A binder for the Halobacterial output domain-containing protein of Halobacterium faces a mixed chemical problem. The site combines a strand edge, whose backbone needs hydrogen-bond partners, with a nonpolar patch bordered by mostly acidic side chains. Greasy surface must be covered without leaving polar groups stranded. All structures and binding outcomes here are computed predictions, and none has been measured.

Target sequence: MSPDHDLDEDVPSADTKISSVDRTTFDGAAAAVSRAVATALDCDQTDLEPLQYTIDADALDRLFDGADADDLVVTFSYEEVQVRVSQRAVEVWQ

Starting binder: SPPPPSRRMAAILEIKGKEVPVDIERLVRQYRDNENDPKSKLSPEELIRAPFDALIRRVEADPELRRFAPYVEELRKVFRPQILRLLAQ

A model of the two together, with the target as the first chain:
């Protein structure tokens, strides 16, 4: 793979989406995040640190229940990966 | 020797595609330093709220973003576990 030369090592960011799930198929953000991260790391969900030590998933659900939530994305670090949560998706970036 | 910085605890809120980054670790450290001041009387809940004070003011000051201020208040609750963990260090 020969990517275009748009990025270099001096601009660190979460560069690669390695997992994505549809949030609407899960009963709450905790399930969606745990599944997306376990898939990204190729491990069982029981191998992950409990998400509750990183975020309050019920609060995250309430945030995305708001009328203007389709304009919002929340990104945080969990298990050494970047997790991006939108109204419809949870993505894991590295 | 200078250690490399670790920013794993950073959080980012995007509103209408505009990034509003929050350096939660830096904000908590600033308020932890204030807790060690003998004049400081911040409660644990005030310490948890403090990392978002500047973010809330920035959102409220921007007419395009102002109506999202209640979402920033809820975001504080989302990151409360991380804030508590940092305060315990």
């Amino acid at each position: 793979m020969s990517p275009d030369h748009d990025l270099d090592e001096d601009v660190p960011s979460a560069d690669t989406k390695i997992s994505s799930v549809d949030r609407t198929t899960f009963d709450g953000a905790a399930a969606a995040v745990s599944r997306a991260v376990a898939t990204a790391l190729d491990c069982d969900q029981t191998d992950l640190e409990p998400l509750q030590y990183t975020i309050d998933a019920d609060a995250l659900d309430r945030l995305f229940d708001g009328a203007d939530a389709d304009d919002l994305v929340v990104t945080f670090s969990y298990e050494e990966v970047q997790v991006r949560v939108s109204q419809r998706a949870v993505e894991v970036w590295q | 020797s200078p250690p490399p910085p670790s920013r794993r605890m950073a959080a980012i809120l995007e509103i209408k595609g505009k990034e509003v980054p929050v350096d939660i670790e830096r904000l908590v450290r600033q308020y932890r330093d204030n807790e060690n001041d003998p004049k400081s009387k911040l409660s644990p809940e005030e310490l948890i709220r403090a990392p978002f004070d500047a973010l809330i003011r920035r959102v409220e000051a921007d007419p395009e973003l102002r109506r999202f201020a209640p979402y920033v208040e809820e975001l504080r609750k989302v990151f409360r576990p991380q804030i508590l963990r940092l305060l315990a260090q």

The starting binder, our first lead, pairs its first strand with the target's backbone at D71, V73 and T75. Its third helix lies across target I55, L63, L72, V74 and F76. Every replacement is made in the binder, and each mutant is built from and compared with the current lead.

## Mutant 1

F68W+Q82F leaves predicted binding about the same, so the lead stands. Both positions lie in the third helix. Tryptophan meets target D68, D71 and L72 just as phenylalanine did, while F82 touches target T54 but cannot keep glutamine's hydrogen bond to its backbone. The added bulk reaches no new partner.

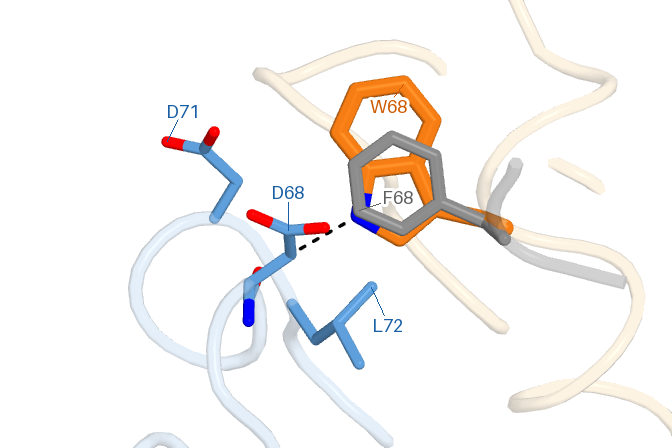
F68W beside target D68, D71 and L72, with the old side chain gray, the new one orange and target residues blue. Here and below, any dashes link polar atoms that lie close in one sampled model; the text goes by what most predictions agree on, which may be fewer bonds.

## Mutant 2

F68M+Q82A gives a predicted gain and becomes the current lead. Methionine gives up the ring's contacts and finds no steady partner. A82 still touches target T54, now hydrogen-bonding to it backbone to backbone, and binder Y71 gains a hydrogen bond to target D68. The small alanine may let the helix settle closer, although neither replacement is tested alone.

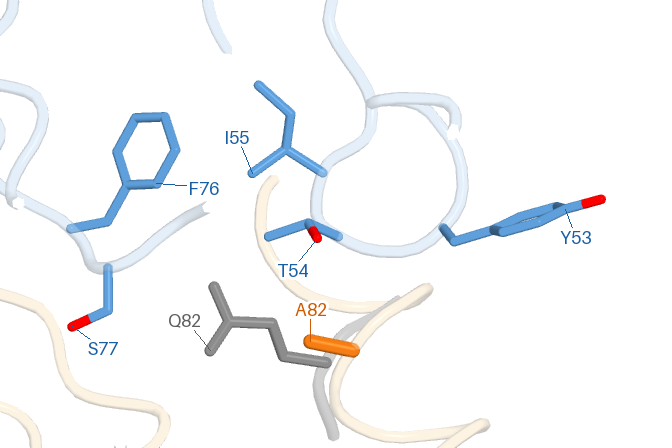
Q82A with target Y53, T54, I55, F76 and S77.

## Mutant 3

With R8F+M9L, the result is a predicted loss. In the loop before the strand, R8 only grazed target S77, and F8 only grazes target T54. Branched L9 loses methionine's contact with that threonine. Binder K16 also loses its backbone bond to target D71, suggesting that the disturbance travels along the strand.

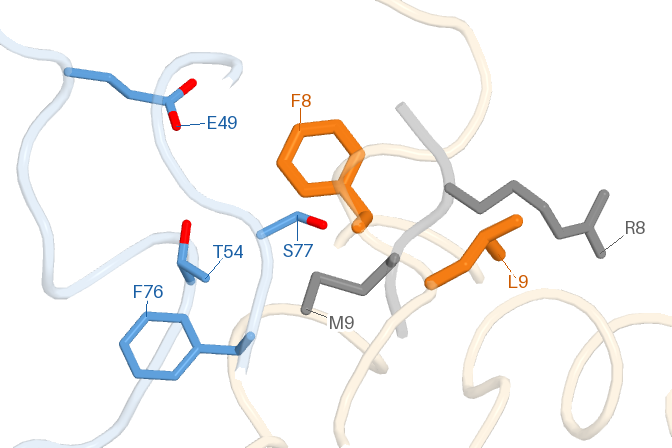
M9L and R8F with target E49, T54, F76 and S77.

## Mutant 4

R7A+Y71R brings a large predicted loss. Alanine drops the loop's contact with target E80. In the third helix, R71 still reaches target L63 and L72 but loses tyrosine's contact and hydrogen bonds with target D68, despite its complementary charge. Binder I15 also leaves target D68 and L72. Either replacement could be responsible.

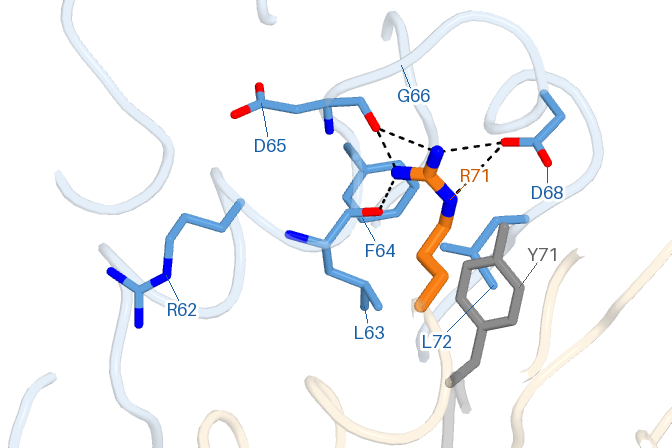
Y71R among target R62, L63, F64, D65, G66, D68 and L72.

## Mutant 5

A predicted loss follows from L13I+R67I. On the strand, I13 turns a glancing contact with target V74 into a firmer one. In the third helix, however, I67 cannot form arginine's salt bridge to target D68, and binder Y71 loses a hydrogen bond to that aspartate. Better nonpolar packing may not repay the missing polar interactions.

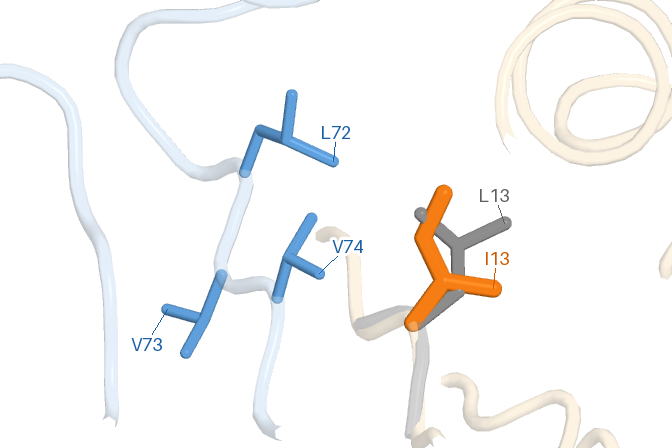
L13I facing target L72, V73 and V74.

## Mutant 6

M9F+L13I produces a predicted loss. F9 retains target T54 and adds target S77, while I13 rests against target L72 and V74. Binder L75 parts from target V74, but the contacts otherwise look richer and do not readily explain the result.

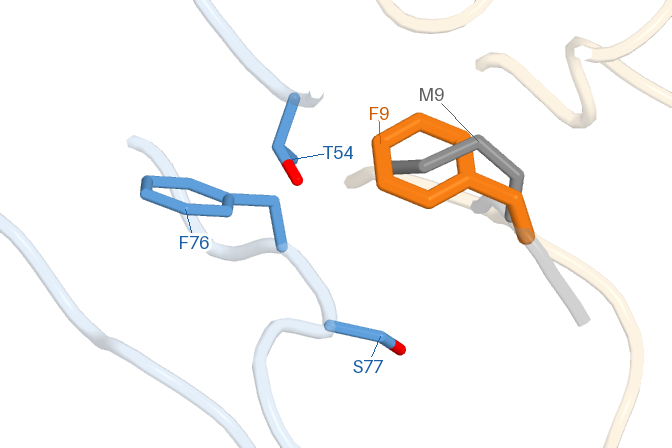
M9F near target T54, F76 and S77.

## Mutant 7

For R7Y+L75E, the predicted loss is large. The mutant cannot be placed reliably on the target, so its contacts are unknown. In the lead, R7 touches target E80, and L75 of the third helix meets target V74. Forcing a carboxylate against that nonpolar surface is a plausible cause, though the tyrosine may contribute.

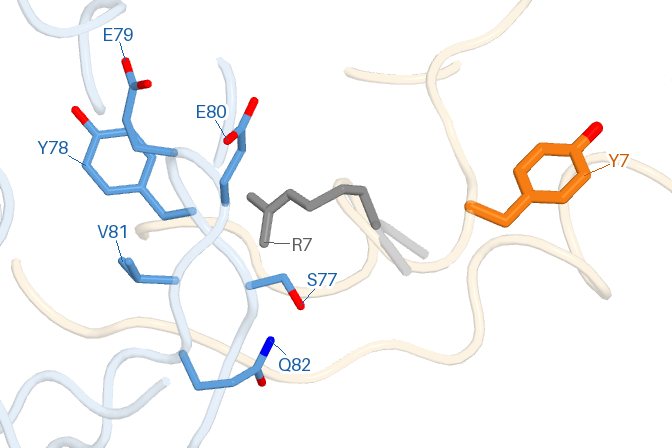
R7Y, laid onto the earlier design's pose, beside target S77, Y78, E79, E80, V81 and Q82.

## Mutant 8

R67I+Y71V incurs a large predicted loss. The salt bridge to target D68 disappears, and short V71 reaches only target L63, abandoning target D68 and L72. The strand loses contacts with target D71 and L72 as well. Two aliphatic side chains seem poorly suited to this partly acidic edge of the patch.

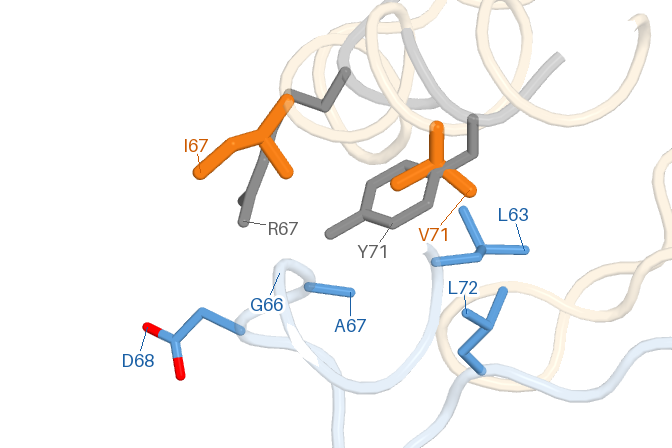
Y71V and R67I with target L63, G66, A67, D68 and L72.

## Mutant 9

R7M+V78A makes little predicted difference, and the lead is retained. Methionine keeps the contact with target E80, suggesting that a positive charge is dispensable there. In the third helix, A78 loses target L60 but keeps target I55 and A59 and the backbone bond to target D56. New salt bridges, from binder K16 to target D71 and binder E74 to target R62, may compensate.

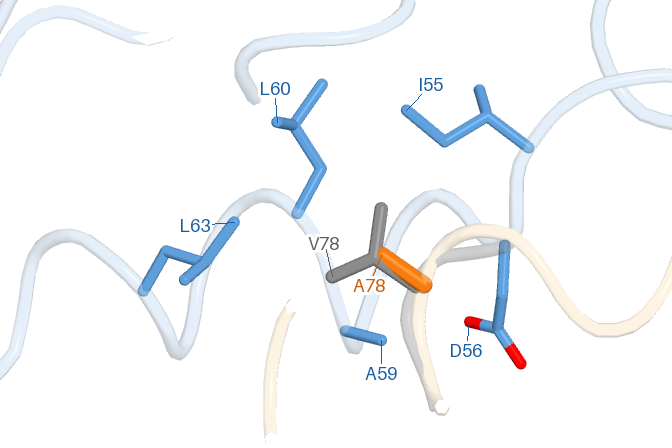
V78A with target I55, D56, A59, L60 and L63.

## Mutant 10

K16I+P81L leads to a large predicted loss. No trustworthy binding arrangement emerges. In the lead, K16 lies against target D71 just beyond the strand, and P81 of the third helix nestles against target Y53 through D56. Isoleucine may suit the acidic neighbor poorly, or leucine may crowd proline's place; the two cannot be separated.

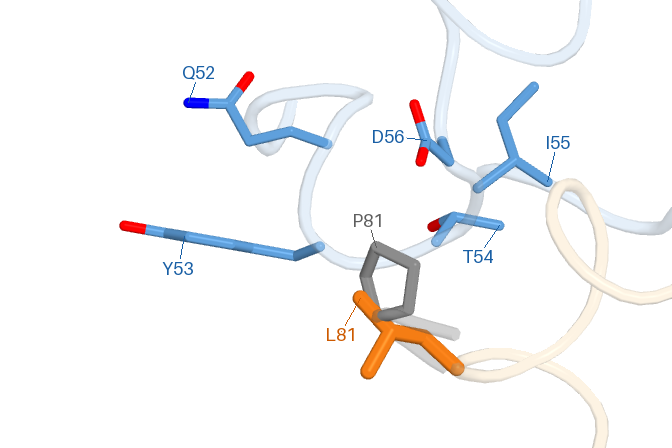
P81L with target Q52, Y53, T54, I55 and D56.

## Mutant 11

The outcome of R67H+Y71H is a large predicted loss. H67 touches target D68 without a salt bridge. H71 keeps target L63 and bonds to the backbone of target A67, but lets go of target D68 and L72. Histidine, shorter than either original and mostly uncharged, appears unable to fill both roles.

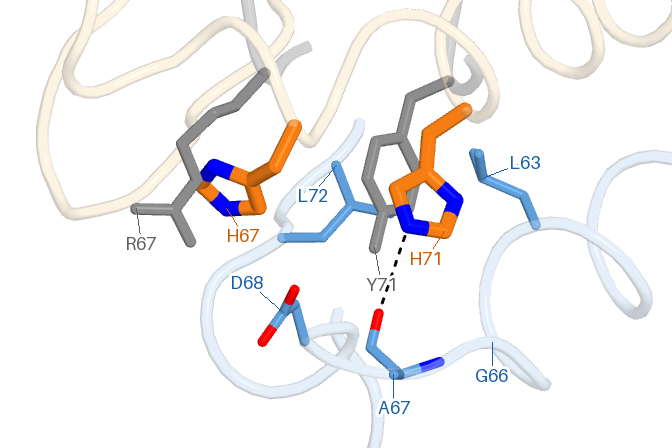
Y71H and R67H beside target L63, G66, A67, D68 and L72.

## Mutant 12

R8I+V78I registers a predicted loss. I8 gains a hydrogen bond to target S77 through its backbone, and I78 adds target L63 to valine's partners. Yet the bonds from binder K16 to target D71 and from binder Y71 to the backbone of target D68 disappear. A tighter local fit may displace the binder elsewhere.

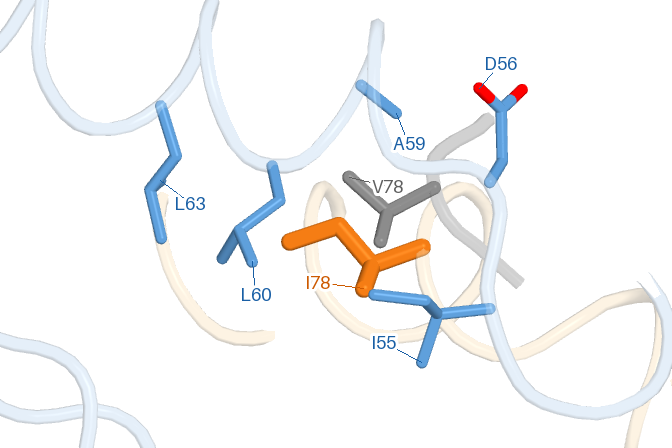
V78I among target I55, D56, A59, L60 and L63.

## Mutant 13

P51Y+M68F yields a predicted gain and takes over as the current lead. The restored phenylalanine again covers target D68, D71 and L72. Position 51, in the second helix, has no steady target contact before or after, so any effect is presumably indirect. The loop also engages differently: binder R8 meets target V11, and binder A10 meets target F76 and S77. Credit cannot be assigned to one replacement.

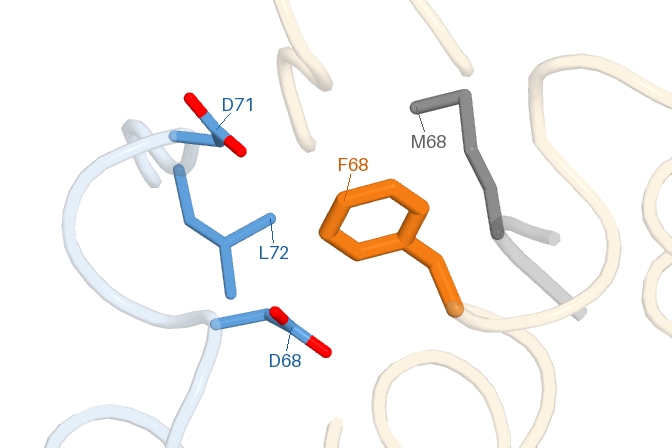
M68F against target D68, D71 and L72.

## Mutant 14

Predicted binding is essentially unchanged by I12V+Q30R, which is not carried forward. V12 preserves the strand's bond to target T75, as expected for an interaction between backbones. Position 30, in the first helix, has no steady partner on the target with either side chain.

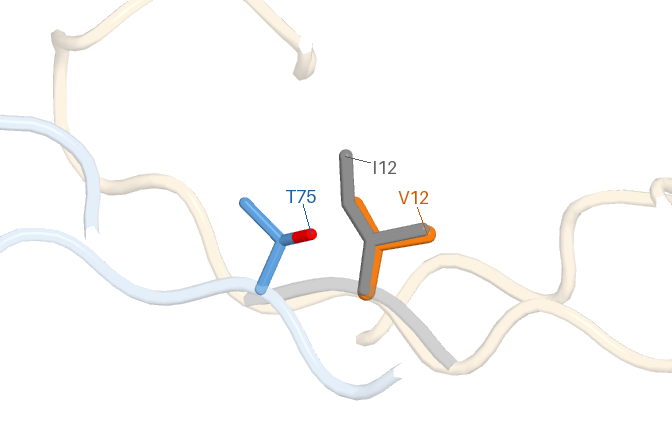
I12V next to target T75.

## Mutant 15

I12V+Y71R shows no clear predicted gain or loss, leaving the lead in place. The bond to target T75 persists. R71 gives up target L63 and D68 but touches target G66 and L72 and bonds to the backbone of target G66 and A67. The contrast with mutant 4 may reflect that mutant's R7A, or the support now offered by binder F68.

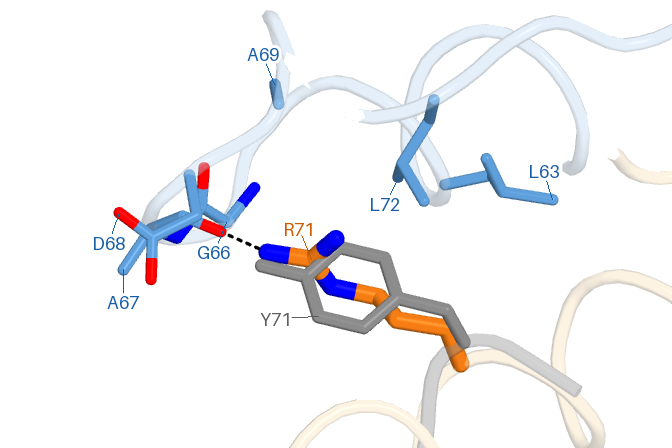
Y71R with target L63, G66, A67, D68, A69 and L72.

## Mutant 16

From R8K+L75Y comes a large predicted loss. Lysine keeps the charge but none of arginine's contacts with target V11, P12 and S77, and binder A10 loses its contact with target F76. Y75 meets target L63 and V74 as leucine did. The loosened loop may be the cause, though the bulkier tyrosine could also strain the fit.

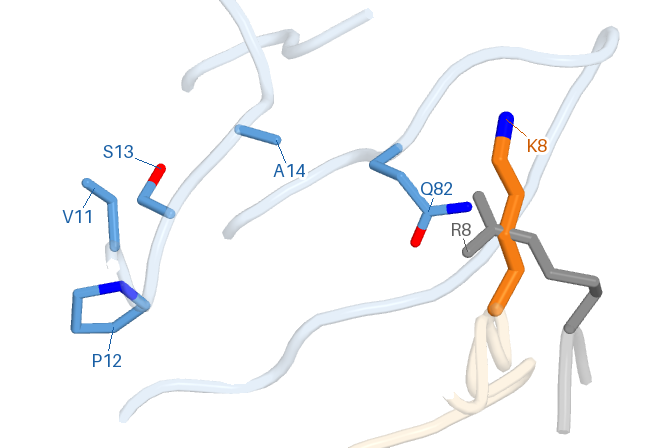
R8K near target V11, P12, S13, A14 and Q82.

## Mutant 17

A10N+P81T is predicted to bind about as well as the lead, which stays. N10 keeps the backbone pairing with target S77 but leaves target F76. T81 trades proline's contacts with target I55 and D56 for a faint touch on target Q52. The contacts do not explain why this costs so little.

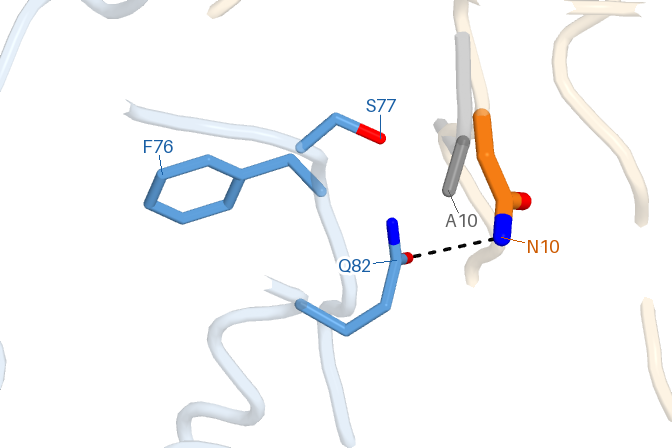
A10N with target F76, S77 and Q82.

## What the target asks of a binder

The best design overall is mutant 13, which differs from the start by P51Y+Q82A. It shows a large predicted gain over the start, with a confidently modelled interface.

Final binder: SPPPPSRRMAAILEIKGKEVPVDIERLVRQYRDNENDPKSKLSPEELIRAYFDALIRRVEADPELRRFAPYVEELRKVFRPAILRLLAQ

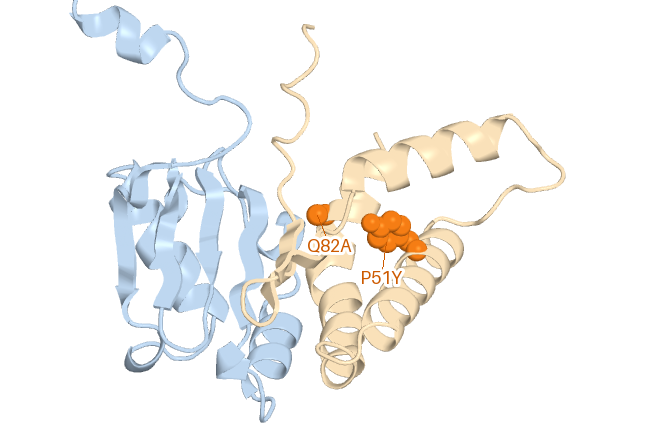
The final complex, with the target pale blue, the binder pale orange and side chains that differ from the start as orange spheres.

Since replacements always come in pairs, preferences at single positions remain inferences. The predictions favor a binder whose backbone at positions 10, 12, 14 and 16 pairs with target S77, T75, V73 and D71, with R8 holding the preceding loop. Over the nonpolar patch they favor modest hydrophobic residues at binder 75 and 78, beside the F79 present throughout, and a small residue at binder 82 against target T54.

At the acidic edge, they favor binder R67 pairing with target D68, an aromatic ring at binder 68, and binder Y71, which combines packing with hydrogen bonding. Arginine at 71 is tolerated in only one setting. Binder E74 and R85 supply outer salt bridges to target R62 and E49.

The predictions argue against removing the charge at binder 67, shortening the side chain at 71, placing a carboxylate or a bulky ring at 75, and adding local packing at the expense of the strand's hydrogen bonds.